# Editing a minibinder against a DRTGG domain-containing protein

How can a binder cover exposed hydrophobic side chains while also satisfying the polar and charged groups between them? That is the problem posed by this mostly helical site on a DRTGG domain-containing protein from Paracholeplasma. All structures and binding effects described here are computed, not measured at the bench.

Target: MAYLSTLLHNEQYQRLTGTEDSSFKGVFATDLLSTAIKHMRPDHILITLICSQSTLNVMSMLDLQIVILTQDALLTDAFIEKAKEAQITVIKTTYLTHEVIQDLVLRGLL

Starting minibinder, 84 residues: SNSPADHAAVDAWTQEVKDAIKAGAPNEVLKDKMVATFNLIHELGLDGRFADFQVAVIEVGPKVNPEFLRVLKEAVREFEAANQ

Computed backbone of the complex, before any changes:
Amino acid sequence: MAYLSTLLHNEQYQRLTGTEDSSFKGVFATDLLSTAIKHMRPDHILITLICSQSTLNVMSMLDLQIVILTQDALLTDAFIEKAKEAQITVIKTTYLTHEVIQDLVLRGLL
Amino acid sequence: SNSPADHAAVDAWTQEVKDAIKAGAPNEVLKDKMVATFNLIHELGLDGRFADFQVAVIEVGPKVNPEFLRVLKEAVREFEAANQ
């Protein structure tokens, strides 16, 4: 079990919503929302480049609480407000997906 | 079953649900149609189509019905309870 405060020590991650030091047990990376529906567990972080309203809606459907958006995603005010309404923690990073995975493994967070 | 006709039936029922959403159908009607679609997918043995159906209705439902995700969750729970 790891905590977001530890993850956020690396300045390549920027929290955009949420204030709690939530815990997580793992990550799952996908850019296909149907794959998320098939395989995601609620205590896992979603890693994706897809920053659409549908991402947030799928997360709400699956009771997912944390998303890491890769590749310096450009986020609208509407997306951020919807994430707050859904109580979803949005974290933005310049990393590619495999760089997020590598970072977390090297830091012992997985 | 993995026949083209079975996939076409799932597609047709998916479109019927999307049309009902866009028409502003009552939440109980939407829930019943989604449960029926889950049952169709289950009876046809097309388990991979559950996620596809959910993505398809999530693309349209929340745009027109602020309660849609709750209604979808209820449909999923009802289907799962009946098929434990």

Each round edits the reference, meaning the best design so far. Target residues are marked as such, and all others belong to the binder.

## Round 1: Ile58→Thr, Leu72→Phe, Lys73→Val, Val76→Tyr

What happens when these residues around target Met61 change together, including Lys73, which also bonds to target Ser60 and Asp63?

Predicted affinity is far lower, and no reliable binding pose emerges. Valine cannot keep lysine's salt bridge, and the new rings may crowd the methionine.

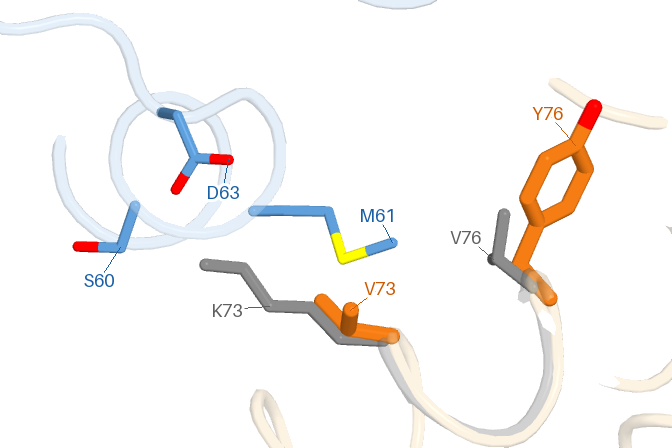
Lys73→Val and Val76→Tyr are overlaid on the reference pose near target Ser60, Met61 and Asp63, with old side chains gray, new ones orange and target residues blue. Throughout, dashed lines are the polar contacts of just the one model drawn; some don't hold up in repeat predictions, and the text doesn't count them.

## Round 2: Phe50→Lys, Val55→Phe, Ala56→Glu, Pro62→Val

In helix 3, Val55 touches target Leu33 and Ser34, Pro62 meets target Asn57, and the other two lack steady contacts. How do their replacements fare?

They bring a large predicted gain and become the reference. Phe55 keeps valine's partners and also reaches target Ile37 and Val58, while Val62 stays against target Asn57. Ala51 and Ile58 lose some packing. The ring's wider hydrophobic coverage is a plausible cause, though no edit is isolated.

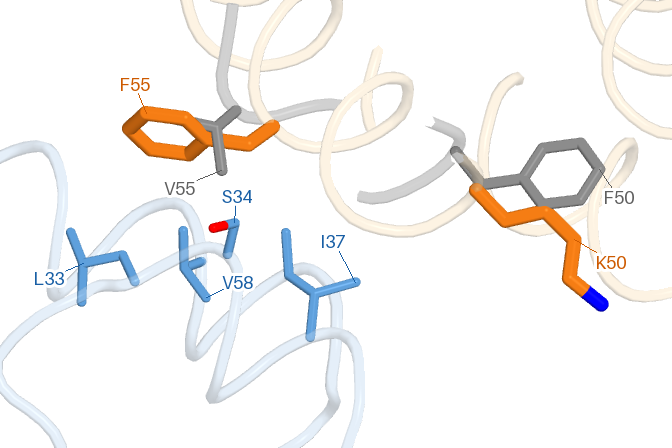
Val55→Phe and Phe50→Lys appear with target Leu33, Ser34, Ile37 and Val58.

## Round 3: Asp52→Tyr, Glu59→Ser, Leu69→Arg, Leu72→Trp

Asp52 and Glu59 hydrogen-bond to target Ser34 and Ser54, respectively, while Leu69 grazes target Met61 and Leu72 rests on it. What does replacing them do?

The variant ranks far lower and has no dependable pose. Lost hydrogen bonds and tryptophan's bulk could both contribute.

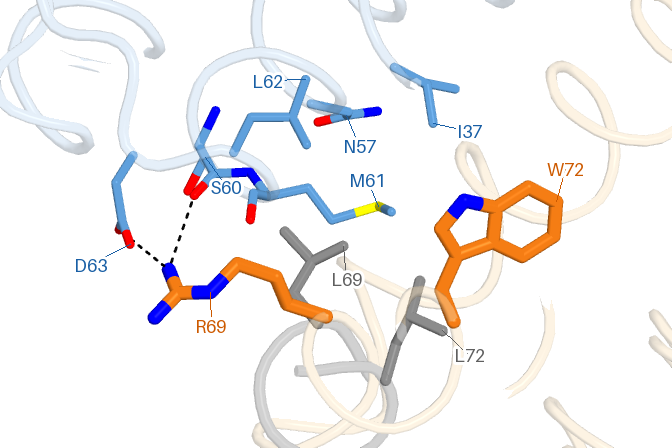
Leu69→Arg and Leu72→Trp are shown with target Asn57, Ser60, Met61 and Asp63.

## Round 4: Asp52→Ser, Gln54→Trp, Lys73→Arg

What follows from editing Asp52 at target Ser34, Gln54 against target Ile37, and Lys73, paired with target Asp63?

A large predicted loss follows, with the binder's placement uncertain. Arginine preserves the charge but perhaps not the geometry, and tryptophan may be too big.

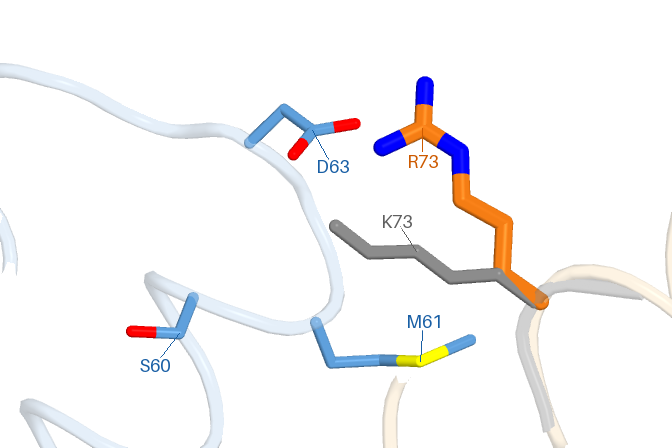
Lys73→Arg is overlaid on the reference pose beside target Ser60, Met61 and Asp63.

## Round 5: Gln54→Glu, Leu72→Pro

Gln54 lies against target Ile37 and Leu72 against target Met61. How do an acid and a proline compare?

They are predicted to impair binding severely, leaving no clear pose. Proline probably disrupts helix 4, and a charge is costly to bury beside isoleucine.

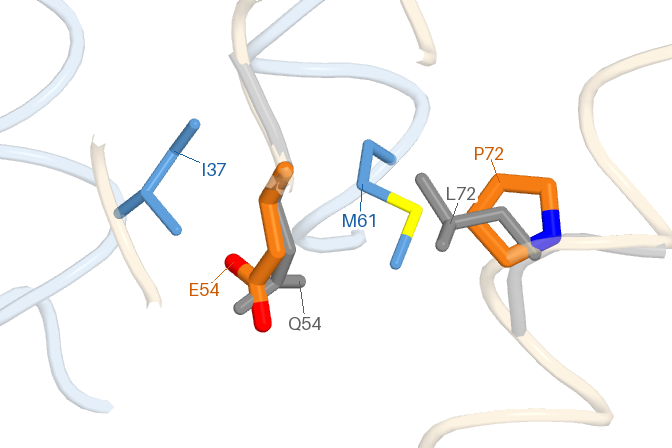
Gln54→Glu and Leu72→Pro are superimposed on the reference pose with target Ile37 and Met61.

## Round 6: Met34→Ile, Ala51→Glu, Glu59→Arg, Val76→Leu

Ala51 sits against target Ile37 and Lys38, Glu59 bonds to target Ser54, Val76 skims target Met61, and Met34 has no steady contact. Where does this combination rank?

It ranks much lower, without a trustworthy pose. Glutamate may not fit alanine's space despite the nearby lysine, and arginine may forfeit the bond to the serine.

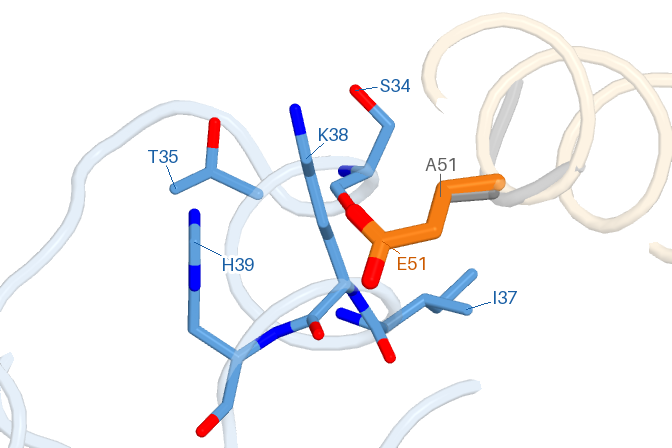
Ala51→Glu is laid onto the reference pose near target Ser34, Ile37 and Lys38.

## Round 7: Ala51→Ser, Asp52→Leu, Gln54→Phe, Lys73→Met

What if the helix 3 residues facing target Ser34, Ile37 and Lys38 change along with the lysine that pairs with target Asp63?

Predicted affinity is much lower, and the pose is unresolved. Leucine and methionine cannot reproduce the polar bonds they replace, which may explain part of the loss.

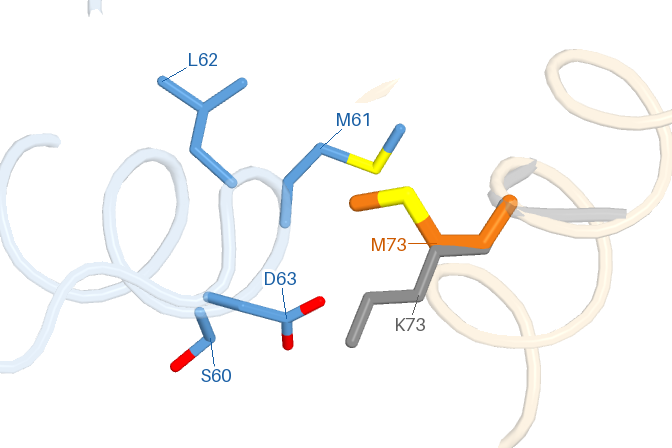
Lys73→Met is overlaid on the reference pose by target Ser60, Met61 and Asp63.

## Round 8: Leu44→Thr, Gln54→Met

Leu44 in helix 2 has no steady target contact, while Gln54 touches target Ile37. What do threonine and methionine bring?

The pair ranks higher and becomes the reference. Met54 still contacts target Ile37, and Thr44 stays off the interface. A flexible nonpolar chain probably suits isoleucine better than an amide does, although Thr44 may contribute indirectly.

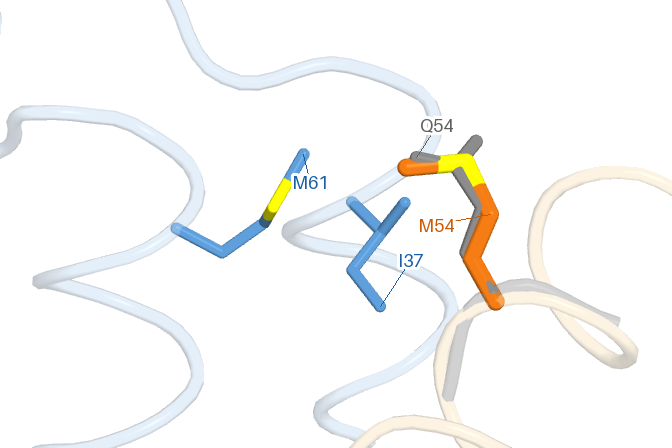
Gln54→Met appears with target Ile37 and Met61.

## Round 9: Ala51→Gly, Leu69→Phe, Leu72→Ala, Lys73→Phe

What comes of trimming Ala51, at target Ile37 and Lys38, while reshaping the helix 4 residues that cover target Met61?

The predicted loss is large, and no convincing pose remains. Glycine and alanine likely give up packing, while Phe73 cannot form a salt bridge.

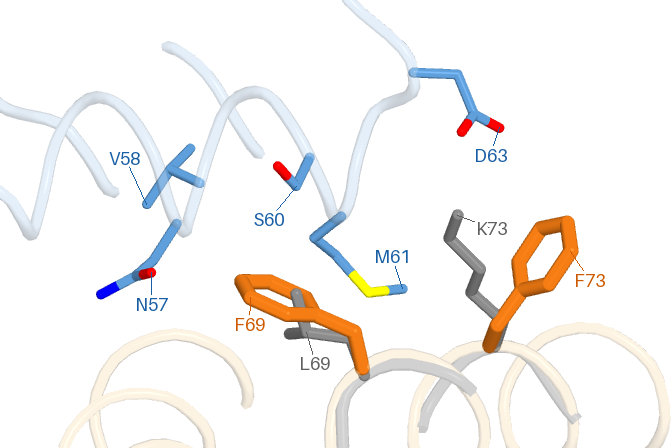
Lys73→Phe and Leu69→Phe are superimposed on the reference pose near target Asn57, Ser60, Met61 and Asp63.

## Round 10: Asp32→His, Val64→Tyr, Leu69→Lys

Leu69 rests on target Ser60 and Met61, whereas Asp32 and Val64 make no lasting target contact. How does the design respond?

It ranks far lower. Lys69 touches target Met61, hydrogen-bonds to target Ser60 and forms a salt bridge with target Asp63, but Lys73 loses its bond to that serine's backbone. The lysines may compete, or the other edits, still off the interface, may disturb the fold.

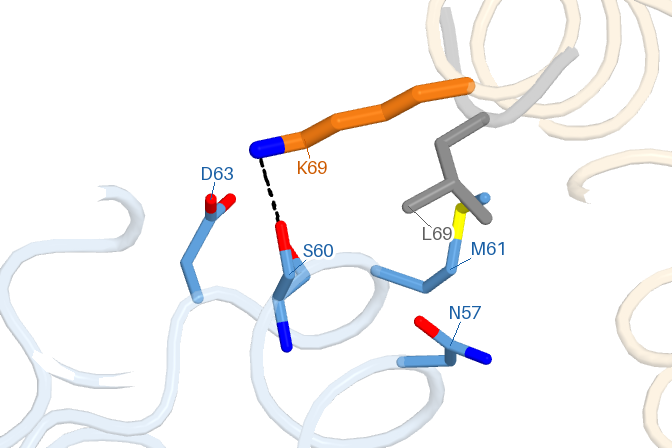
Leu69→Lys is shown with target Asn57, Ser60, Met61 and Asp63.

## Round 11: Asp52→Glu, Phe55→Leu, Leu72→Thr

Asp52 bonds to target Ser34, Phe55 spans target Leu33, Ser34, Ile37 and Val58, and Leu72 meets target Met61. What do a longer acid and smaller side chains do?

They are predicted to impair binding greatly, and the binder cannot be placed reliably. Reduced hydrophobic coverage is a likely factor.

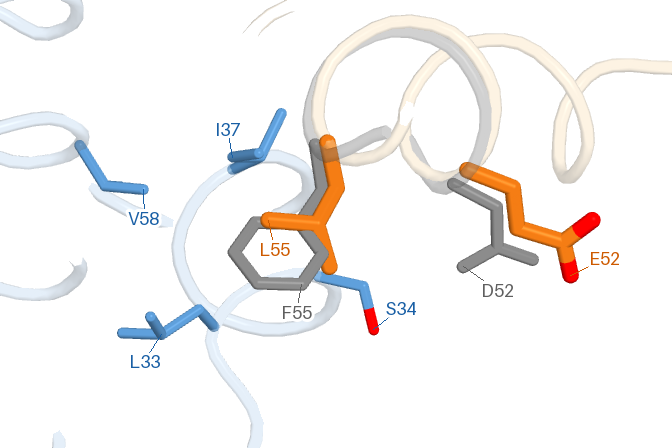
Phe55→Leu and Asp52→Glu appear with target Leu33, Ser34, Ile37 and Val58.

## Round 12: Asp52→His, Phe55→Met, Leu69→Ile

What about other replacements for Asp52 and Phe55, both at target Ser34, together with an isomer of Leu69, at target Ser60 and Met61?

Predicted affinity is far lower. Met55 and Ile69 keep the same partners, and Ala51 and Val76 gain packing, but His52 only brushes target Ser34 and Glu59 loses its bond to target Ser54. Added packing apparently cannot make up for the missing hydrogen bonds or ring.

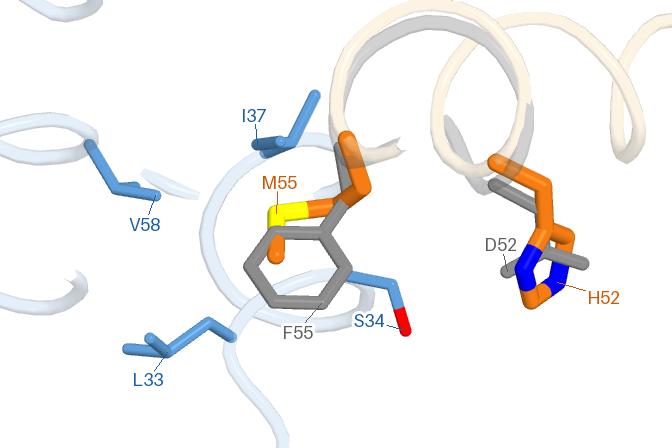
Phe55→Met and Asp52→His are shown with target Leu33, Ser34, Ile37 and Val58.

## Round 13: Thr14→Ile, Ile41→Met, Gly48→Asp

Thr14 and Ile41, in helices 1 and 2, lack steady target contacts, and Gly48 in helix 3 just grazes target Lys38. What is the effect of editing them?

The result is a predicted gain, and all three edits enter the reference. None of the new residues contacts the target steadily, so the contacts do not explain it.

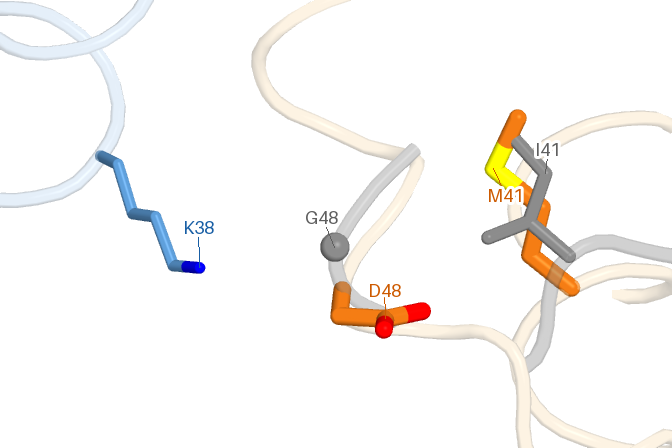
Gly48→Asp and Ile41→Met appear with target Lys38.

## Round 14: Asp48→Asn, Ala51→Leu, Leu69→Gln, Lys73→Arg

Asp48 is off the interface, Ala51 meets target Ile37 and Lys38, and Leu69 and Lys73 both contact target Ser60. How does this set compare?

It ranks much lower, with no settled pose. Leucine may overfill alanine's space, and the helix 4 edits may upset the fit around the serine.

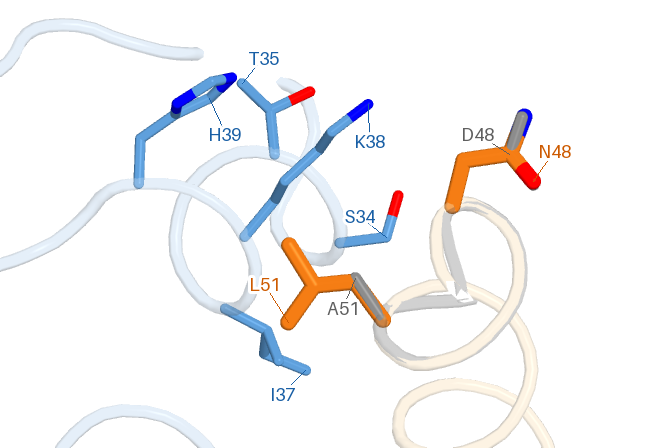
Ala51→Leu and Asp48→Asn are laid onto the reference pose near target Ser34, Ile37 and Lys38.

## Round 15: Asp48→Met, Phe55→Lys

What happens when lysine replaces the ring lying on target Leu33, Ile37 and Val58, and methionine replaces the noncontacting Asp48?

A large predicted loss results, and the pose is uncertain. Putting a charge on this hydrophobic patch is the likeliest cause.

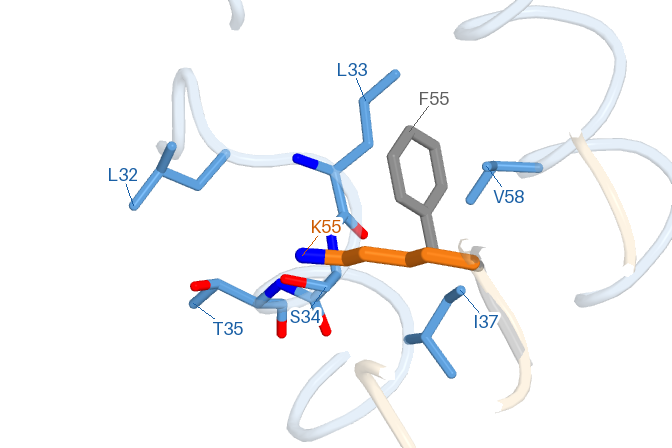
Phe55→Lys is overlaid on the reference pose with target Leu33, Ser34, Ile37 and Val58.

## Round 16: Asp48→Tyr, Phe55→Asn, Val62→His, Leu72→Ile

Phe55 covers that same patch, Val62 touches target Asn57, Leu72 touches target Met61, and Asp48 has no steady partner on the target. Where do these edits lead?

Predicted affinity is much lower, with no reliable pose. Asparagine is probably too small and polar to stand in for the ring, though the other edits may share the cost.

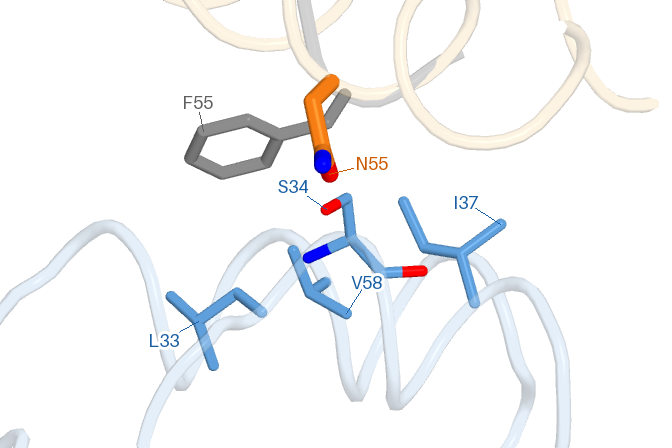
Phe55→Asn is superimposed on the reference pose with target Leu33, Ser34, Ile37 and Val58.

## What does this target want from a binder?

The best design comes from round 13, also carries the edits of rounds 2 and 8, and ranks far higher than the start.

Final minibinder: SNSPADHAAVDAWIQEVKDAIKAGAPNEVLKDKMVATFNLMHETGLDDRKADFMFEVIEVGVKVNPEFLRVLKEAVREFEAANQ

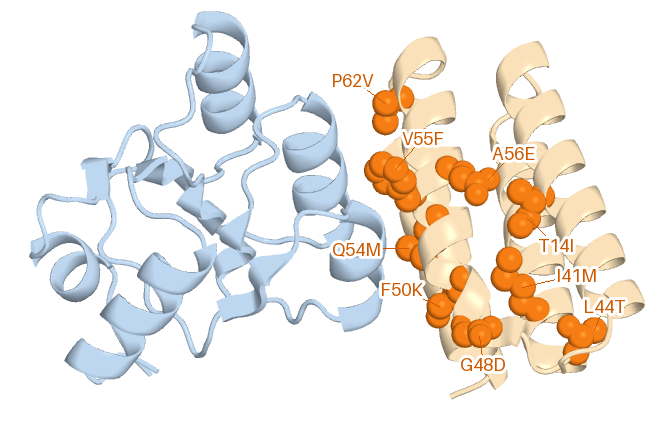
The final complex shows the target in pale blue, the binder in pale orange, and side chains that differ from the start as orange spheres.

Helices 3 and 4 carry its confidently modelled interface. Every round changes several residues, so preferences at single positions remain inferences.

The predictions favor a hydrophobic center: aromatic Phe55 over target Leu33, Ser34, Ile37 and Val58, flexible Met54 across target Ile37 and Met61, and small Ala51 against target Ile37 and Lys38. Aliphatic side chains extend the cover, with Ile58 and Leu72 on target Met61, Val62 on target Asn57 and Leu69 on target Ser60.

They also favor keeping the polar anchors. Asp52 and Glu59 hydrogen-bond to target Ser34 and Ser54, while Lys73 bonds to the backbone of target Ser60 and forms a salt bridge with target Asp63.

The predictions argue against nonaromatic replacements for Phe55, bulk at binder position 51, rings or an acid at 54, a second lysine at 69, and proline within helix 4. Even sets containing conservative swaps of Asp52, Leu72 or Lys73 rank far lower, which suggests that shape may matter here as well as chemical class.